Side-chain changes in a minibinder against a Micrococcales VOC family protein

The target, a VOC family protein from Micrococcales, had the sequence: MSISSVPSSRTALLRDMHHVGYVVDDLEAAVAAAVRTTGAGPFFYSEHVQLGEVTSGGAPATFDHSSAIGQLGDTRVEFMVVHDSAPRTVSENMATPRTPALHHIAWAVDDWDLVVGTLEREGAPSYMQARFGTMHTSYHDATHLFGHHVEVHHRTPDFEAFFNMVRDASLHWDGSDSFRALAL

The starting binder, 71 residues long, had the sequence: SEEEEKEKRKQKLIENFLDYVEKNKGLFGDPDDDDEVVENAALALIFIMPMQGHDAEGTLDELKALLRARL

A model of the two together, with the target as the first chain:
């Protein structure tokens, strides 16, 4: 049997898994539990993250949340506290019956329009888009496909540099100072 | 004024980050490669600044210059 000529054009669509995202009630408590049980970290956090160009359904929106992210092996773990949104459908898509709860897996992608368009055609249109630095992100209710939501990060140099810093902080880390403010 | 206080917070964030990079060059690449460290640190700050409410558009070269002077 030969496998020498398999086309690969579609294999890059959602290949680079970036992080697993959880909705929690308390960032510091969630981080402490993750450090204790998995050795993830250190975690970098920001309260009331300031997002640029937030939209829902193509219209201006708001999404007020706090976030902590830390390295775990080859991936990252994000904890998120959802405070408020306008329209309410944004935060309602983040709601879970209990917390802590797995909410989403995020992918970093190069072909933004292809990925977002594919999710839309599969019945998972974006319910929120926003900007972190130069990077755009998009949230999709893909529970009918995967059992969880999907976040899509458009890979950019500033996004990569920041998350390389997160990864590098984990190398040879002794477990101290596990909860670090991004406000520096 | 509110604009003056926001500018002070921005300058403080930048100054604190420059100090952080100086003490932690290895988080931004090979610590013996100043060009790599400057590039990666400036880009990381471009990512961080908007999360703190500060516009970073068009500032990459200025941030690199500040980093070069510090390092």
């Amino acid at each position: 049997m030969s496998i020498s000529s398999v086309p690969s054009s579609r294999t890059a669509l959602l290949r680079d898994m970036h992080h697993v995202g959880y909705v929690v009630d308390d960032l510091e408590a969630a981080v402490a539990a993750a450090v204790r049980t998995t050795g993830a970290g250190p975690f970098f956090y920001s309260e009331h993250v300031q997002l640029g160009e937030v939209t829902s359904g193509g219209a201006p929106a708001t999404f007020d949340h706090s976030s902590a992210i830390g390295q775990l092996g080859d991936t990252r773990v994000e904890f998120m506290v959802v405070h408020d949104s306008a329209p309410r459908t944004v935060s309602e898509n983040m709601a879970t019956p209990r917390t802590p709860a797995l909410h989403h897996i995020a992918w970093a992608v190069d072909d933004w329009d292809l990925v977002v368009g594919t999710l839309e055609r599969e019945g998972a249109p974006s319910y929120m888009q926003a900007r972190f630095g130069t990077m755009h992100t998009s949230y999709h209710d893909a529970t009918h496909l995967f059992g969880h939501h999907v976040e899509v990060h458009h890979r950019t140099p500033d996004f990569e540099a920041f998350f390389n810093m997160v990864r590098d902080a984990s190398l040879h880390w002794d477990g101290s100072d596990s909860f670090r403010a991004l406000a520096l | 004024s509110e604009e003056e206080e926001k500018e002070k917070r921005k300058q403080k964030l930048i100054e604190n980050f420059l100090d952080y990079v100086e003490k932690n060059k290895g988080l931004f690449g090979d610590p013996d490669d100043d060009d790599e460290v400057v590039e990666n640190a400036a880009l990381a700050l471009i990512f961080i600044m908007p999360m703190q409410g500060h516009d970073a558009e068009g500032t990459l070269d200025e941030l690199k210059a500040l980093l070069r002077a510090r390092l």

The site comprised a helical stretch of the target from Pro157 to Ala169, a patch from Phe132 to Met135, the C-terminal segment from Arg180 to Leu184, and strand and loop residues including Phe44, Ser46, Gln50 and His153. The binder faced it with two helices and the loop between them. Each mutant was made from, and compared with, the best design so far, called the incumbent. All structures, gains, losses and neutral effects were estimated by computation, and none was measured.

1. The predicted outcome of serine in place of Phe47 was a large loss of binding. On the binder's second helix, the phenylalanine had rested against target Phe132, Met135, Asp158, Phe159, Phe162 and Phe163. The mutant could not be placed reliably, probably because a small polar side chain could not fill this largely aromatic pocket.

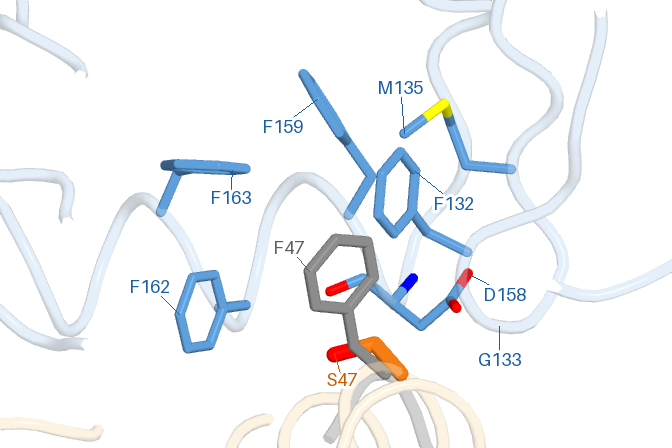
Serine (orange) in place of Phe47 (gray), overlaid on the earlier pose, with target residues in blue, including Phe132, Phe159 and Phe162. Only one of the repeated predictions is pictured each time, with dashes for its possible hydrogen bonds; the description keeps to bonds found in a majority of the models.

2. With glutamate in place of Gly26, the modelled association improved, and this mutant became the incumbent. Both residues, in the binder's connecting loop, only grazed target Asp168, so the contacts did not explain the gain.

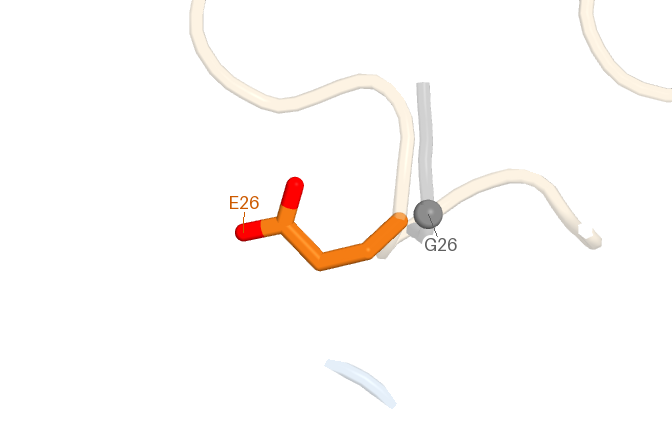
Glutamate in place of Gly26, with no target residue near enough to draw.

3. With phenylalanine in place of Asn16, the binder showed a large loss in predicted affinity relative to the incumbent. The asparagine, on the first helix, had lain against target Leu184 and hydrogen-bonded to its backbone. A bulkier ring unable to make that bond may explain why no dependable binding mode emerged.

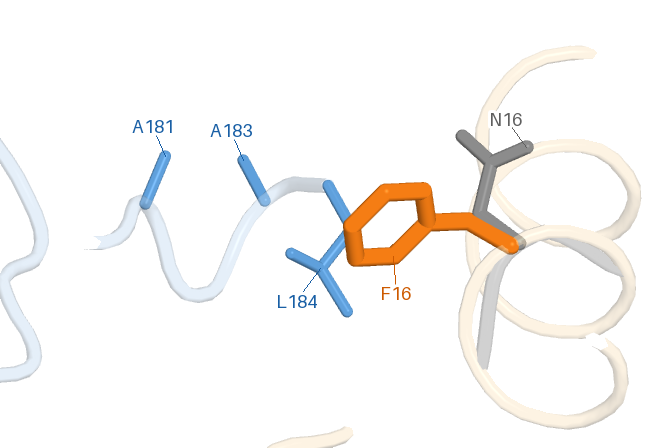
Phenylalanine in place of Asn16, overlaid on the earlier pose beside target Ala181, Ala183 and Leu184.

4. Lysine in place of Phe47 made for a far worse predicted binder. The ring had sat among target Met135, Asp158, Phe159, Phe162 and Phe163, whereas the mutant had no convincing position. Lysine offered more length than serine, but presumably brought a charge into mostly nonpolar surroundings.

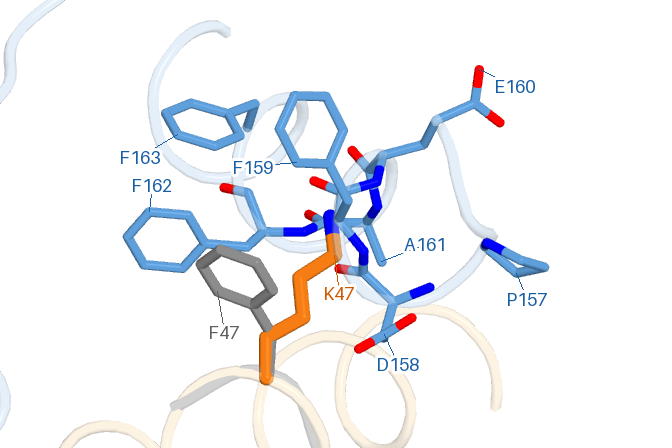
Lysine in place of Phe47, overlaid on the earlier pose near target Asp158, Phe159, Phe162 and Phe163.

5. The computed outcome of alanine in place of Leu27 was no real change in binding, and the incumbent stayed. This loop position kept its contact with target Asp168 but lost Met165 and Ala169. Binder Phe17 and Tyr20 gained contact with target Met165, which may have compensated.

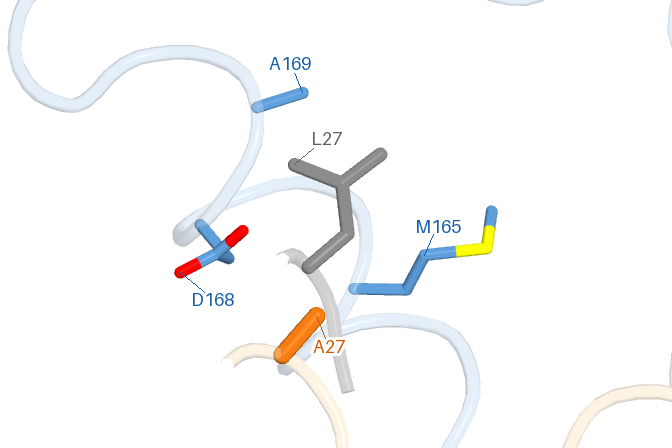
Alanine in place of Leu27, beside target Met165, Asp168 and Ala169.

6. With arginine in place of Phe47, the modelled association deteriorated sharply. No trustworthy complex was obtained once the ring was gone from its pocket. Although target Asp158 lay nearby, neither positive residue substituted for phenylalanine, and together with serine they suggested a need for hydrophobic bulk.

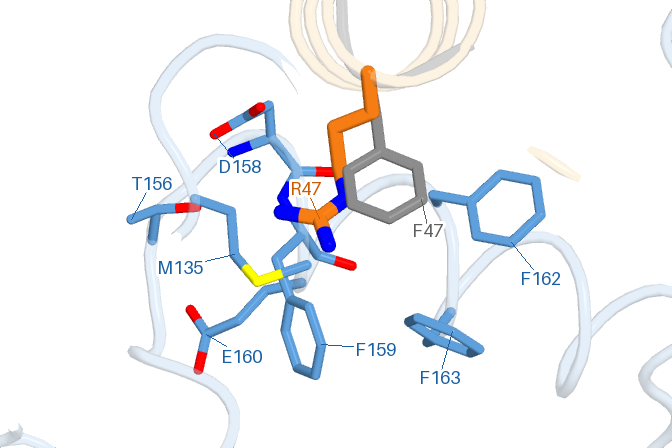
Arginine in place of Phe47, overlaid on the earlier pose near target Met135, Asp158, Phe159 and Phe162.

7. With arginine in place of Tyr20, predicted affinity fell far below that of the incumbent. There, the first-helix tyrosine had hydrogen-bonded to target Arg180 and leaned on Leu184. The mutant's placement was uncertain, and repulsion between the two arginines was a plausible cause.

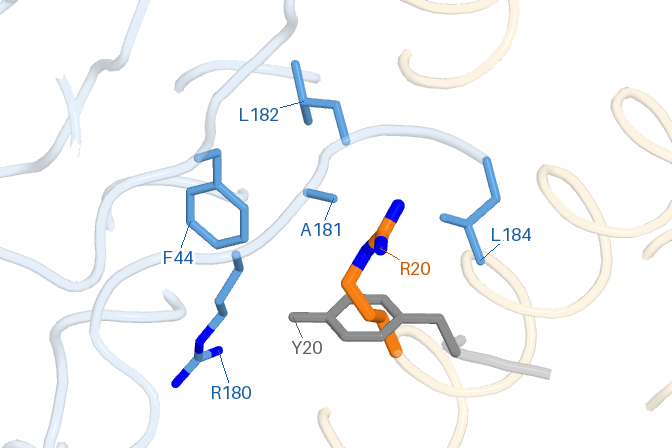
Arginine in place of Tyr20, near target Phe44, Arg180 and Leu184.

8. Aspartate in place of Glu26 made for an essentially unchanged binder in the prediction and was not kept. The shorter acid brushed target Asp168 as lightly as the longer one had, consistent with a loop position at the edge of the interface.

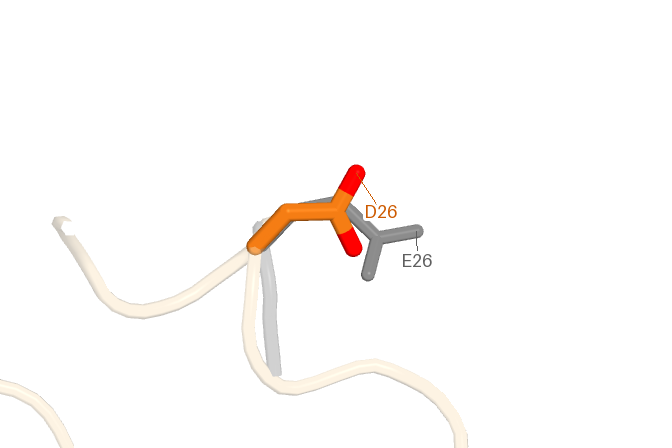
Aspartate in place of Glu26, with no target residue within drawing range.

9. The predicted outcome of alanine in place of Leu13 was a loss of binding. On the first helix, leucine had contacted target Ala183, whereas alanine met Leu184 instead. Binder Met51 also lost contact with target Leu182, suggesting that the smaller side chain loosened the fit around the target's C terminus.

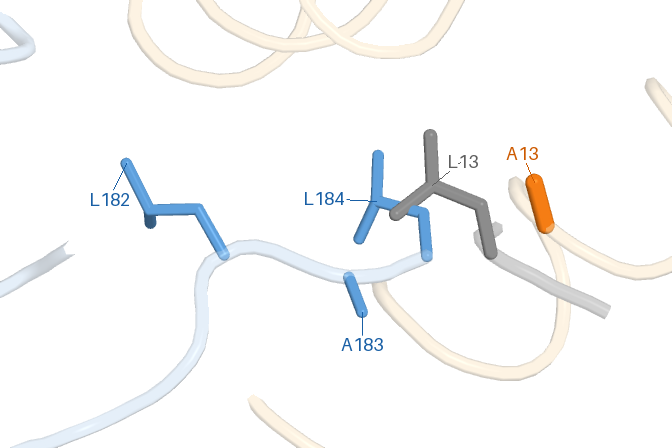
Alanine in place of Leu13, beside target Leu182, Ala183 and Leu184.

10. With lysine in place of Tyr20, the computed association deteriorated greatly. The hydrogen bond to target Arg180 and the packing against Leu184 gave way to a glancing contact with Ala181. Binder Leu13 and Met51 also parted from target Ala183 and Leu182, respectively. As with arginine, the missing ring, the added positive charge or both could have been responsible.

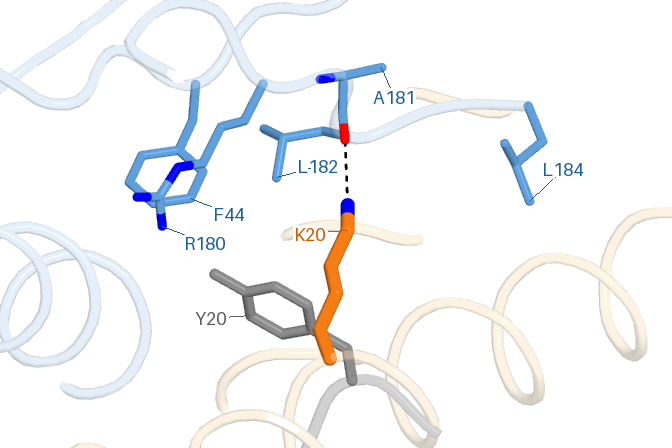
Lysine in place of Tyr20, near target Arg180, Ala181 and Leu184.

11. With tyrosine in place of Pro50, the binder gained predicted affinity and became the new incumbent. The second-helix proline had contacted only target Gly133, while tyrosine also reached Phe132 and Met135. The broad ring probably covered this hydrophobic patch better, and removing proline may have eased the helix. Elsewhere, binder Phe17 gained target Met165, binder Phe47 exchanged target Met135 for His153, and binder Met51 lost target Val49 and Leu182.

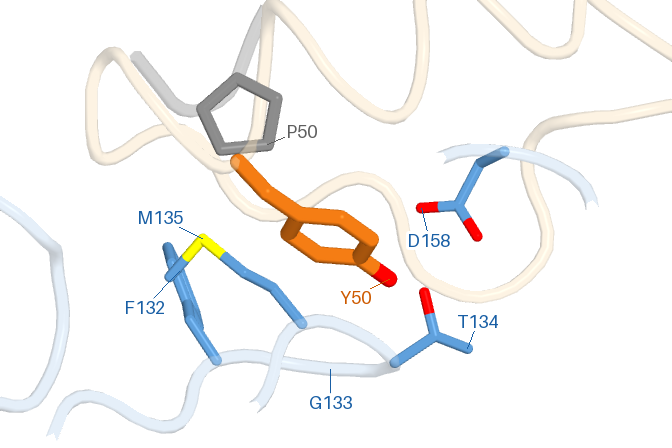
Tyrosine in place of Pro50, near target Phe132, Gly133 and Met135.

12. Glutamate in place of Asp55 made for a binder of about the same predicted strength, so the incumbent remained. Both acids, in the loop after the second helix, lay against target Phe132. Binder Phe47 recovered its contact with target Met135 without evident benefit.

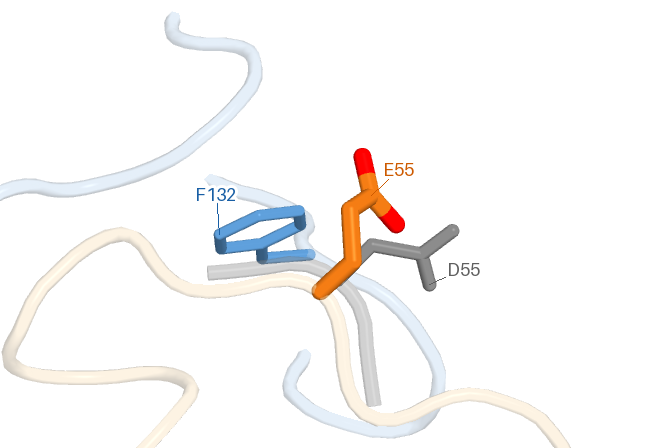
Glutamate in place of Asp55, beside target Phe132.

13. The computed outcome of glutamine in place of Leu43 was no appreciable change in binding, and leucine was retained. On the second helix, leucine had rested on target Pro157 and Asp158. Glutamine kept the former contact and hydrogen-bonded to the backbone of the latter, perhaps an even trade for the lost packing. Binder Phe47 lost contact with target His153.

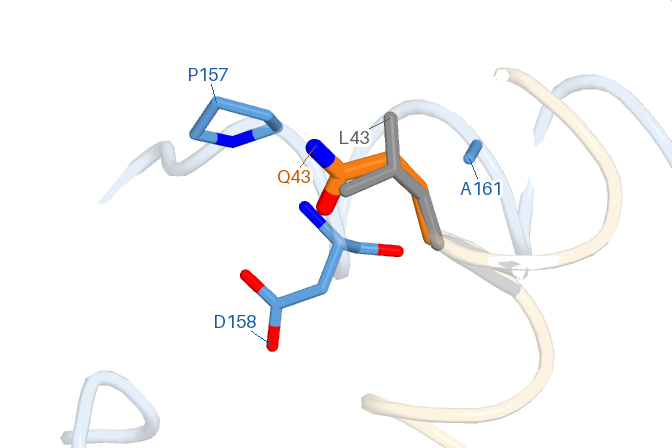
Glutamine in place of Leu43, beside target Pro157, Asp158 and Ala161.

14. With aspartate in place of Leu27, the modelled association improved, and the change was carried forward. The loop residue kept target Ala169 but lost Met165, and binder Phe47 lost target His153. These losses did not account for the gain. Since alanine had been neutral in an earlier incumbent, the carboxylate may have mattered more than the smaller size, although no salt bridge was seen.

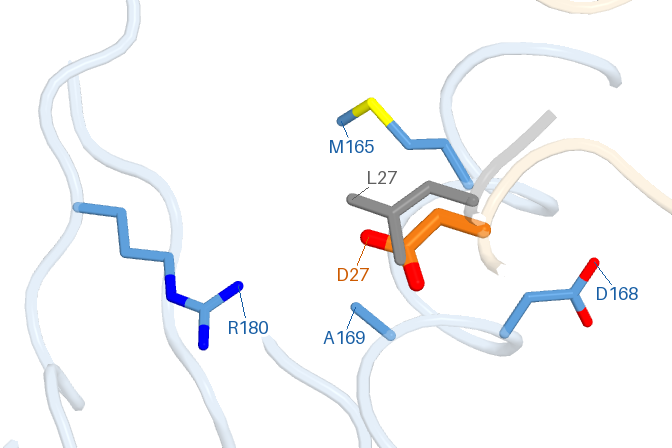
Aspartate in place of Leu27, near target Met165, Asp168, Ala169 and Arg180.

15. With glycine in place of Glu26, the binder showed parity in predicted affinity with the incumbent, which kept its glutamate. Either residue only skimmed target Asp168, and binder Met51 lost contact with target Phe162. The earlier advantage of glutamate was thus not apparent here, and may have depended on the surrounding sequence.

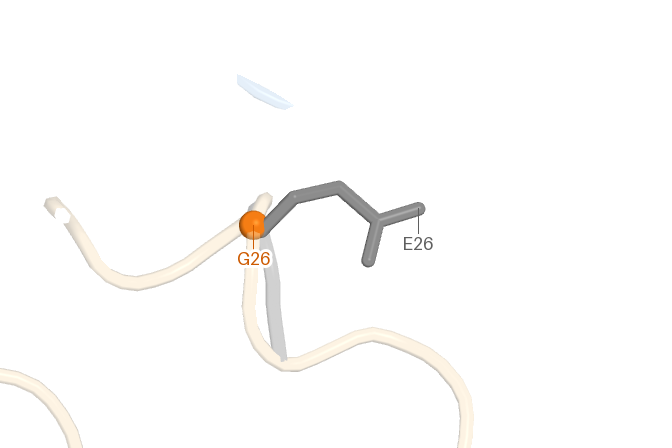
Glycine in place of Glu26, with no target residue close enough to show.

16. Tyrosine in place of Ala44 made for a far worse predicted binder and was discarded. The alanine, on the second helix, had fitted against target Ala161, and the mutant yielded no reliable arrangement. The two helices probably approached too closely there to admit a ring.

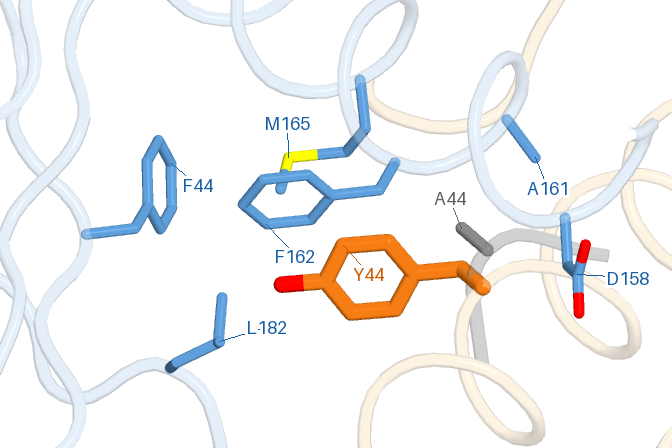
Tyrosine in place of Ala44, near target Phe44, Ala161, Phe162 and Met165.

The best design overall carried glutamate in place of Gly26, aspartate in place of Leu27 and tyrosine in place of Pro50. It was predicted to bind far better than the starting design, with a confidently modelled interface.

Its sequence was: SEEEEKEKRKQKLIENFLDYVEKNKEDFGDPDDDDEVVENAALALIFIMYMQGHDAEGTLDELKALLRARL

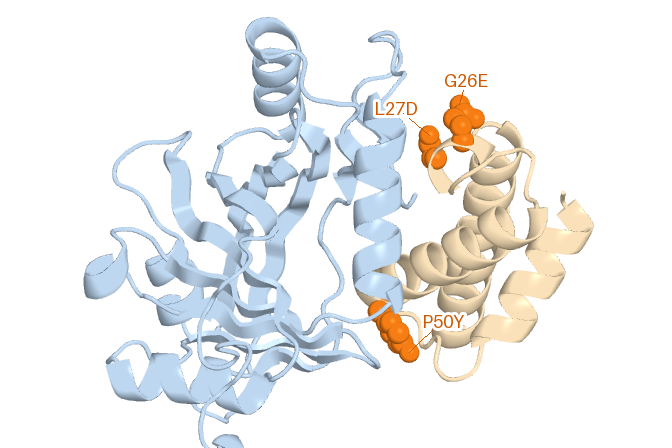
The whole final complex, with the target pale blue, the binder pale orange and the side chains that differ from the start as orange spheres.

The predictions favored a binder that presented aromatic side chains to distinct parts of the target: Phe47 to the pocket at target Phe159 and Phe162, Tyr50 to target Phe132 and Gly133, and Tyr20 to target Phe44 and Arg180, with a hydrogen bond to the arginine. They also favored keeping a small residue at binder position 44, leucine over alanine at 13 and asparagine over phenylalanine at 16, although the last two positions were not among the final contacts. Binder Met51 and Gln52 hydrogen-bonded to target Gln50 and Ser46, respectively, but were never varied.

In the binder's connecting loop, the predictions preferred aspartate at 27 and, less consistently, an acid at 26. They tolerated glutamine at 43 and glutamate at 55. The changes they most strongly disfavored were serine or a positive residue at 47, a positive residue at 20, and a bulky ring at 16 or 44.